# Recognition of a PIN domain-containing protein by a designed nanobody

The target was a PIN domain-containing protein from Algoriphagus, and the sequence used may represent just one domain of it.

Target sequence: MASSYFLDSDVILDFLLKRLPFNIGAKQIFQLSFNHRVKIFVSSLAITNVHYICTKAVGKEESLLLLEELADLVKILSVGEKEIFSAMKSGFPDFEDAIQHFTALQDSQIEGIITRNTADFRKSKLPIYSPESFLALFK

The binder was a nanobody (VHH) of 114 residues, numbered sequentially along its chain, with three antigen-binding loops, CDR1 to CDR3.

Starting sequence: DVQLQESGGGLVQAGGSLRLSCAASGSLDDFVMVGWWRQAPGKEREFVARISITGSIKLADSVKGRFTISIDSAENTLALQMNRLKPEDTAVYYCFAYDGTSYWGQGTQVTVSS

The site on the target was almost entirely helical. It comprised Phe15 to Leu17 with the adjoining loop residue Lys18, a stretch from Lys27 to Phe34, and another from Val58 to Leu73.

All structures and binding outcomes here were computed, and none was measured in an experiment. Each variant was made by mutating the best nanobody so far, called the reference, and was compared with it. The first reference was the starting design, which had no reliably modelled position on the target.

## 1. Variant p.Asp99Lys

The CDR3 mutation p.Asp99Lys weakened predicted binding and was discarded. It reversed a charge from negative to positive, but neither nanobody could be placed reliably on the target, so no contact explained the loss.

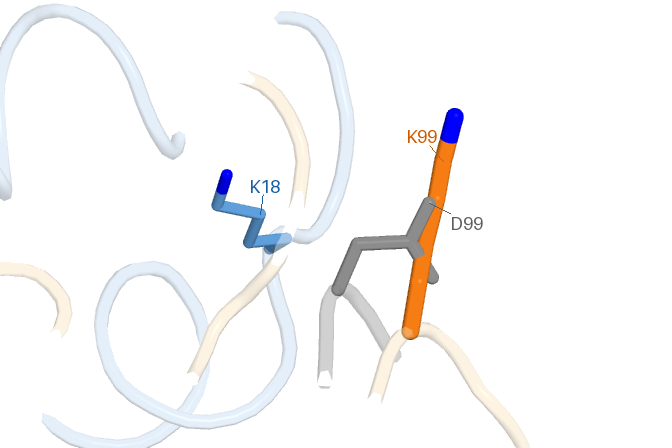
The p.Asp99Lys site with target Lys18, showing, as in every close-up, the old side chain in gray, the new in orange and target residues in blue. Dashes in these pictures mark polar contacts in a single prediction; the description keeps to bonds found in a majority of the models.

## 2. Variant p.Gly55Ser

With p.Gly55Ser in CDR2, predicted binding was essentially unchanged. Whereas the reference had no dependable placement, the new serine grazed target Phe34. A small polar side chain offers an aromatic ring little surface, which may be why the reference was not displaced.

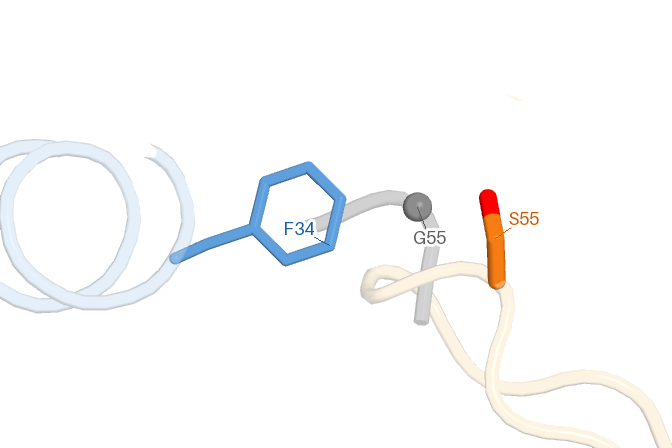
The p.Gly55Ser site with target Phe34.

## 3. Variant p.Phe96Tyr, p.Ser102Asp

Two CDR3 mutations, p.Phe96Tyr and p.Ser102Asp, together gave weaker predicted binding, and neither was kept. One added a hydroxyl group and the other a negative charge. The binding mode remained unresolved, leaving no way to tell which was responsible.

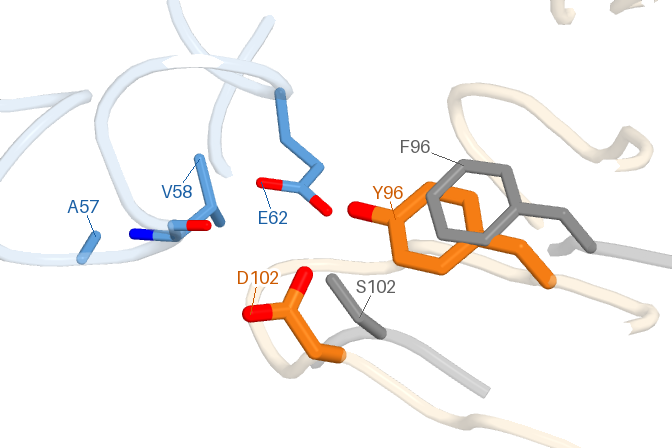
The p.Phe96Tyr and p.Ser102Asp sites with target Ala57, Val58 and Glu62.

## 4. Variant p.Ser56Phe

Predicted binding stayed about level after p.Ser56Phe in CDR2. The serine had no trustworthy contacts, while the phenylalanine lay against target Phe34 and Asp72. A phenyl ring suits an aromatic neighbour but cannot donate a conventional hydrogen bond to a carboxylate, so it may have been only a partial match. The reference stood.

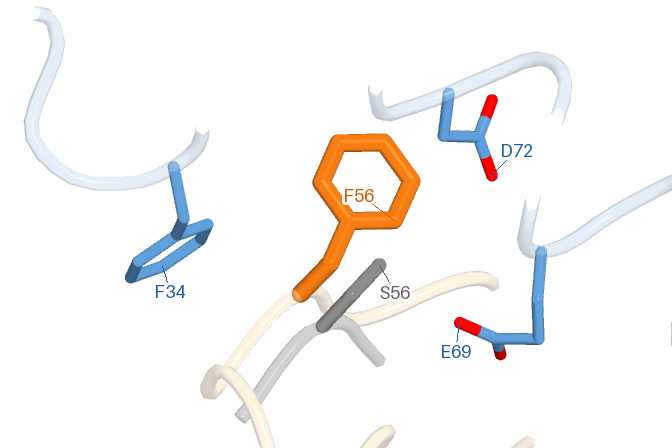
The p.Ser56Phe site with target Phe34, Glu69 and Asp72.

## 5. Variant p.Arg50Tyr, p.Ser56Asn

Combining p.Arg50Tyr and p.Ser56Asn in CDR2 strengthened predicted binding, and this variant became the reference. A defined interface emerged, with binder Tyr50 resting on target Leu65 and binder Asn56 hydrogen-bonding to target Glu69 and Asp72. The asparagine amide could donate to the acidic groups as phenylalanine could not, although this comparison did not separate the two mutations.

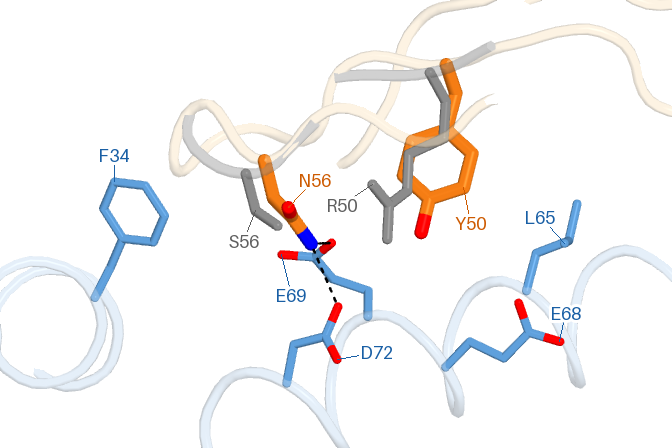
The p.Arg50Tyr and p.Ser56Asn sites with target Phe34, Leu65, Glu68, Glu69 and Asp72.

## 6. Variant p.Gly100Ile

The CDR3 mutation p.Gly100Ile made predicted binding much weaker and was dropped. The glycine had only brushed target Leu17 and Lys18, yet with isoleucine the binding mode became uncertain. A branched side chain may have lacked room there, or the loop may have needed a backbone conformation that glycine adopts more easily.

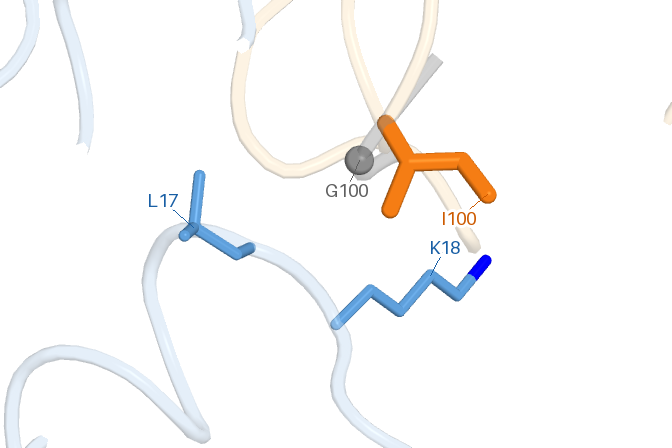
The p.Gly100Ile site with target Leu17 and Lys18.

## 7. Variant p.Ser52Asn, p.Tyr98Trp

Predicted binding was weaker with p.Ser52Asn in CDR2 and p.Tyr98Trp in CDR3, so both were set aside. Binder Ser52 had pressed against target Glu69 and hydrogen-bonded to it. Binder Tyr98 had lain against target Val58 and Leu66 while hydrogen-bonding to the backbone of Leu16. The variant had no dependable placement. Both replacements were larger and moved a polar group, so either could have spoiled a close fit.

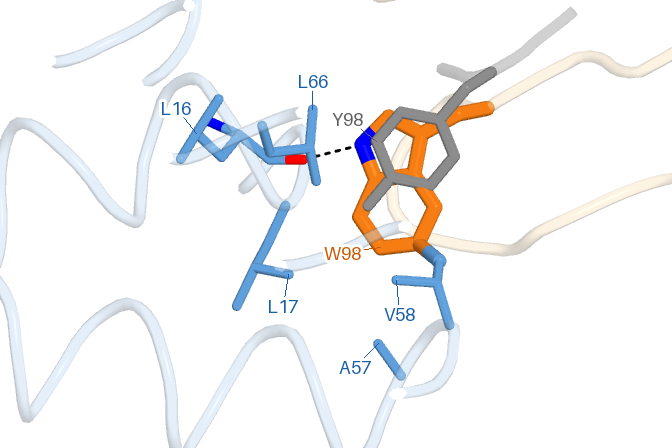
The p.Tyr98Trp site with target Leu16, Leu17, Ala57, Val58 and Leu66.

## 8. Variant p.Thr54Val

With p.Thr54Val in CDR2, predicted binding was much stronger, and the variant became the reference. Threonine had contacted target Phe30 and Phe34 and hydrogen-bonded to Glu69. Valine gave up that bond but nestled among target Phe15, Phe30, Gln31, Phe34 and Leu73, with a backbone hydrogen bond to Gln31. Valine resembles threonine with a methyl in place of the hydroxyl, so the gain probably reflected a better match to this largely nonpolar pocket.

Other contacts shifted too. Binder Val32 moved from target Leu16 to Lys18, which gained a backbone hydrogen bond from binder Asp30 and lost its salt bridge to binder Asp99. Binder Ser102 formed a hydrogen bond with target Glu62.

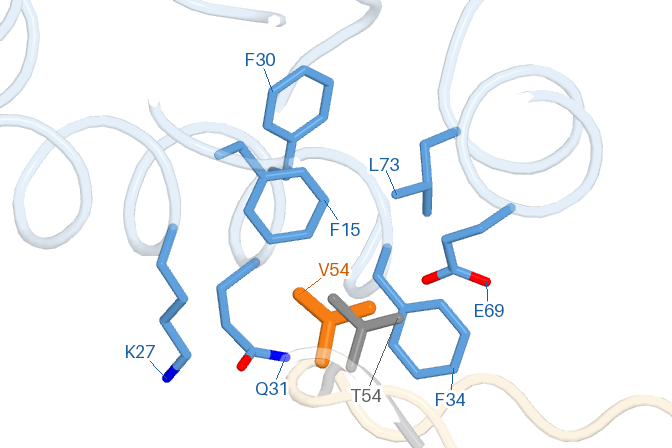
The p.Thr54Val site with target Phe15, Lys27, Phe30, Gln31, Phe34, Glu69 and Leu73.

## 9. Variant p.Asp29Ser

The CDR1 mutation p.Asp29Ser made no appreciable difference to predicted binding and was not retained. Neither residue touched the target consistently, so the lost charge apparently mattered little.

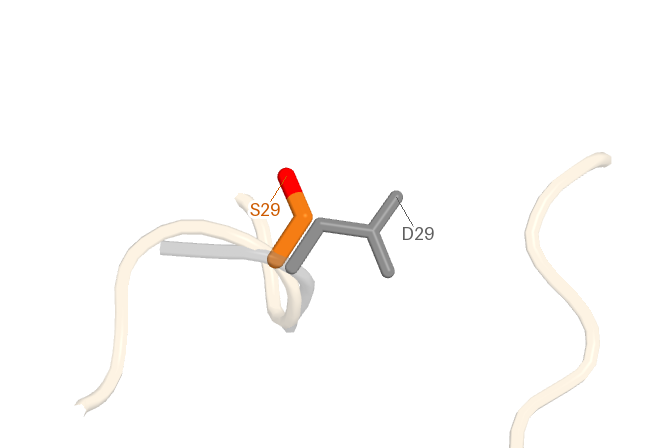
The p.Asp29Ser site, with no target residue near enough to be drawn.

## 10. Variant p.Val54Phe, p.Lys58Arg

Together, p.Val54Phe and p.Lys58Arg in CDR2 weakened predicted binding, leaving the reference in place. Phenylalanine kept valine's neighbours and reached target Lys27, but lost the backbone hydrogen bond to Gln31. Arginine kept lysine's salt bridge to target Asp72 and added one to Glu68.

Elsewhere, target Lys18 lost binder Asp30 and Val32 while regaining Asp99. Binder Val32 met target Phe15, and binder Tyr50 no longer packed against target Glu69. The larger ring may have altered how the nanobody sat, though neither mutation was tested alone.

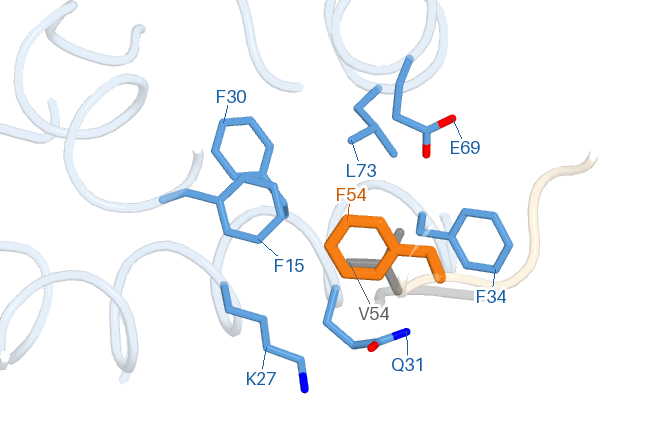
The p.Val54Phe site with target Phe15, Lys27, Phe30, Gln31, Phe34, Glu69 and Leu73.

## 11. Variant p.Val32Tyr, p.Met33Tyr

The CDR1 pair p.Val32Tyr and p.Met33Tyr also gave weaker predicted binding and was discarded. Position 32 extended its contact from target Lys18 to Phe15 and Asn23, hydrogen-bonding to the latter. Position 33 exchanged target Leu65 for Leu66 and a hydrogen bond to the Leu16 backbone.

Further contacts appeared, including binder Trp37 with target Glu62. However, binder Asp30 lost its bond to target Lys18, and binder Tyr50 and Ser52 lost their packing on target Leu65 and Glu69, respectively. Accommodating two rings seemed to cost more than the new contacts returned.

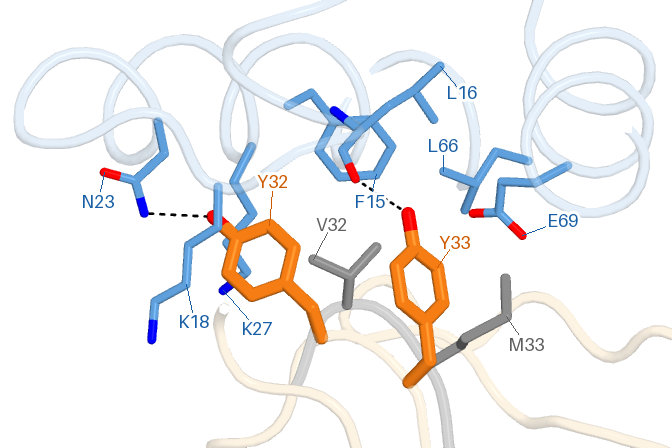
The p.Val32Tyr and p.Met33Tyr sites with target Phe15, Leu16, Lys18, Asn23, Lys27, Leu66 and Glu69.

## 12. Variant p.Tyr50Arg

Restoring the original CDR2 residue through p.Tyr50Arg strengthened predicted binding and gave a new reference. Tyrosine had lain against target Leu65 and Glu69, hydrogen-bonding to the glutamate. Arginine kept the Leu65 contact and formed a salt bridge with target Glu68. Its hydrocarbon stem and charged tip plausibly suited a leucine bordered by acids. This suggested that Asn56 had driven the gain in variant 5, although Val54 had since changed the context.

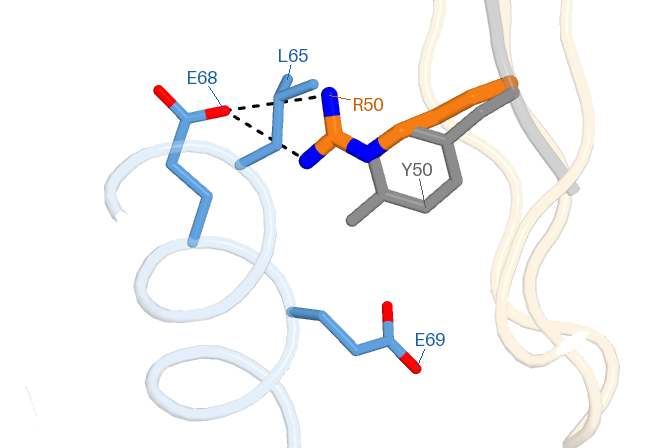
The p.Tyr50Arg site with target Leu65, Glu68 and Glu69.

## 13. Variant p.Asp30Leu, p.Gly100Lys

Introducing p.Asp30Leu in CDR1 with p.Gly100Lys in CDR3 left predicted binding weaker, and the reference was kept. Position 30 retained its backbone hydrogen bond to target Lys18. Glycine had skimmed target Leu17, Lys18 and Val58, whereas lysine pressed against Lys18, which also gained a salt bridge with binder Asp99. Neighbouring positive charges may have been unfavourable, and, as with isoleucine, the loop may have missed its glycine. A cost from the leucine could not be excluded.

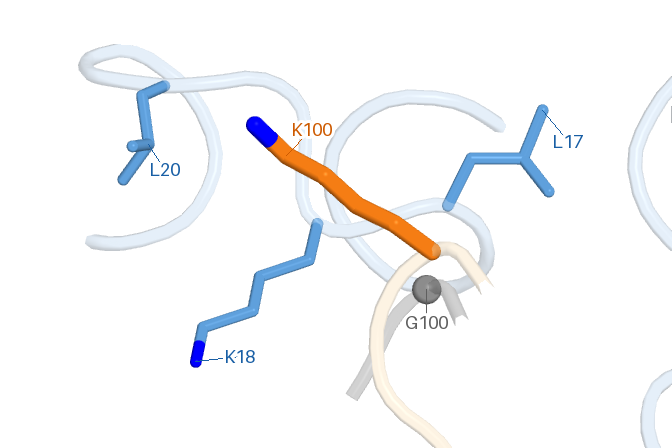
The p.Gly100Lys site with target Leu17, Lys18 and Leu20.

## 14. Variant p.Asp30Asn

Predicted binding held steady with p.Asp30Asn in CDR1, which was not carried forward. Like aspartate and leucine, asparagine made the backbone hydrogen bond to target Lys18, suggesting that the contact did not require a negative side chain.

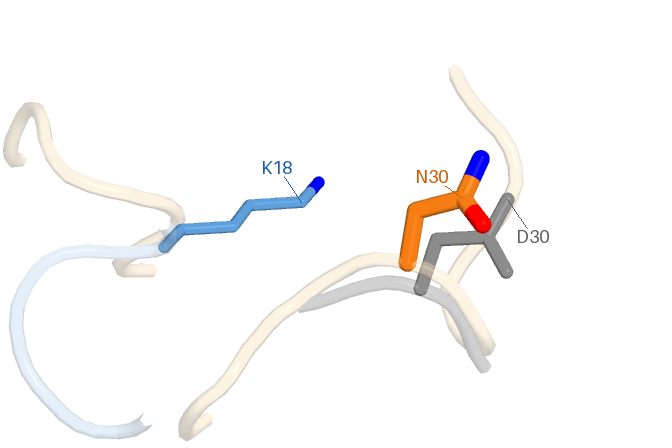
The p.Asp30Asn site with target Lys18.

## 15. Variant p.Val32Leu

The CDR1 mutation p.Val32Leu left predicted binding much as it was, and the reference remained. Valine had rested on target Lys18, while leucine met Phe15 and Leu16 instead. One nonpolar contact appeared to substitute for another at little cost or benefit.

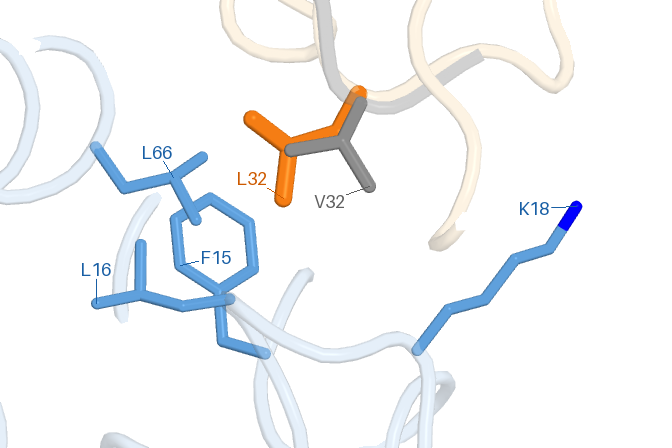
The p.Val32Leu site with target Phe15, Leu16, Lys18 and Leu66.

## 16. Variant p.Ile53Pro

Predicted binding became much weaker with p.Ile53Pro in CDR2, and the mutation was discarded. Isoleucine had contacted target Phe15 and Lys27, but proline reached only Lys27. Besides losing the aromatic partner, proline restricts the backbone and may have distorted the loop next to binder Val54.

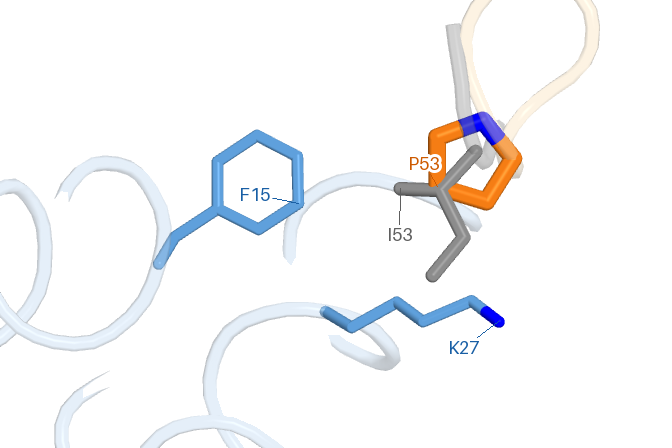
The p.Ile53Pro site with target Phe15 and Lys27.

## What the predictions favoured at this site

The best design was variant 12, which differed from the start only by p.Thr54Val and p.Ser56Asn. Its predicted binding was much stronger than the starting design's, and its modelled interface was well defined.

Final sequence: DVQLQESGGGLVQAGGSLRLSCAASGSLDDFVMVGWWRQAPGKEREFVARISIVGNIKLADSVKGRFTISIDSAENTLALQMNRLKPEDTAVYYCFAYDGTSYWGQGTQVTVSS

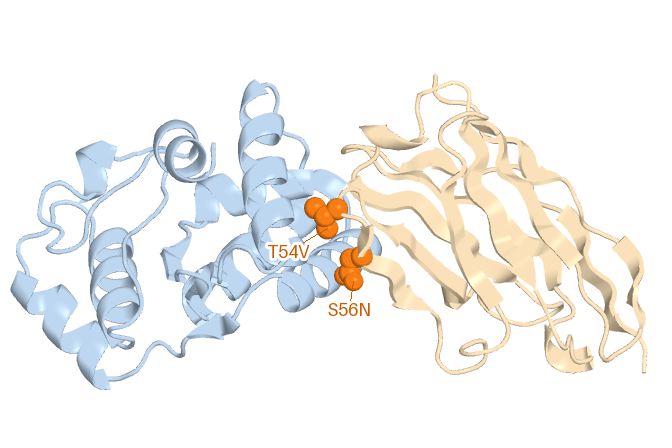
The final complex, with the target in pale blue, the binder in pale orange and side chains that differ from the start as orange spheres.

CDR2 carried much of the interface. The predictions favoured a compact nonpolar side chain, binder Val54, in the pocket around target Phe15, Phe30, Phe34 and Leu73, with binder Ile53 alongside. Facing target Glu68, Glu69 and Asp72, they favoured positive charges and hydrogen-bond donors: binder Arg50, Ser52, Asn56 and Lys58. Binder Met33 and framework Trp37 covered target Leu65, while in CDR3, Tyr98 combined nonpolar packing with a hydrogen bond to the target backbone, and Ser102 bonded to target Glu62.

Binder positions 29, 30 and 32 tolerated conservative changes. The predictions argued against proline at 53, a hydroxyl in the pocket at 54 and bulky replacements for Gly100. Paired enlargements at 32 and 33, 52 and 98, or 54 and 58 were also disfavoured, even where they added contacts.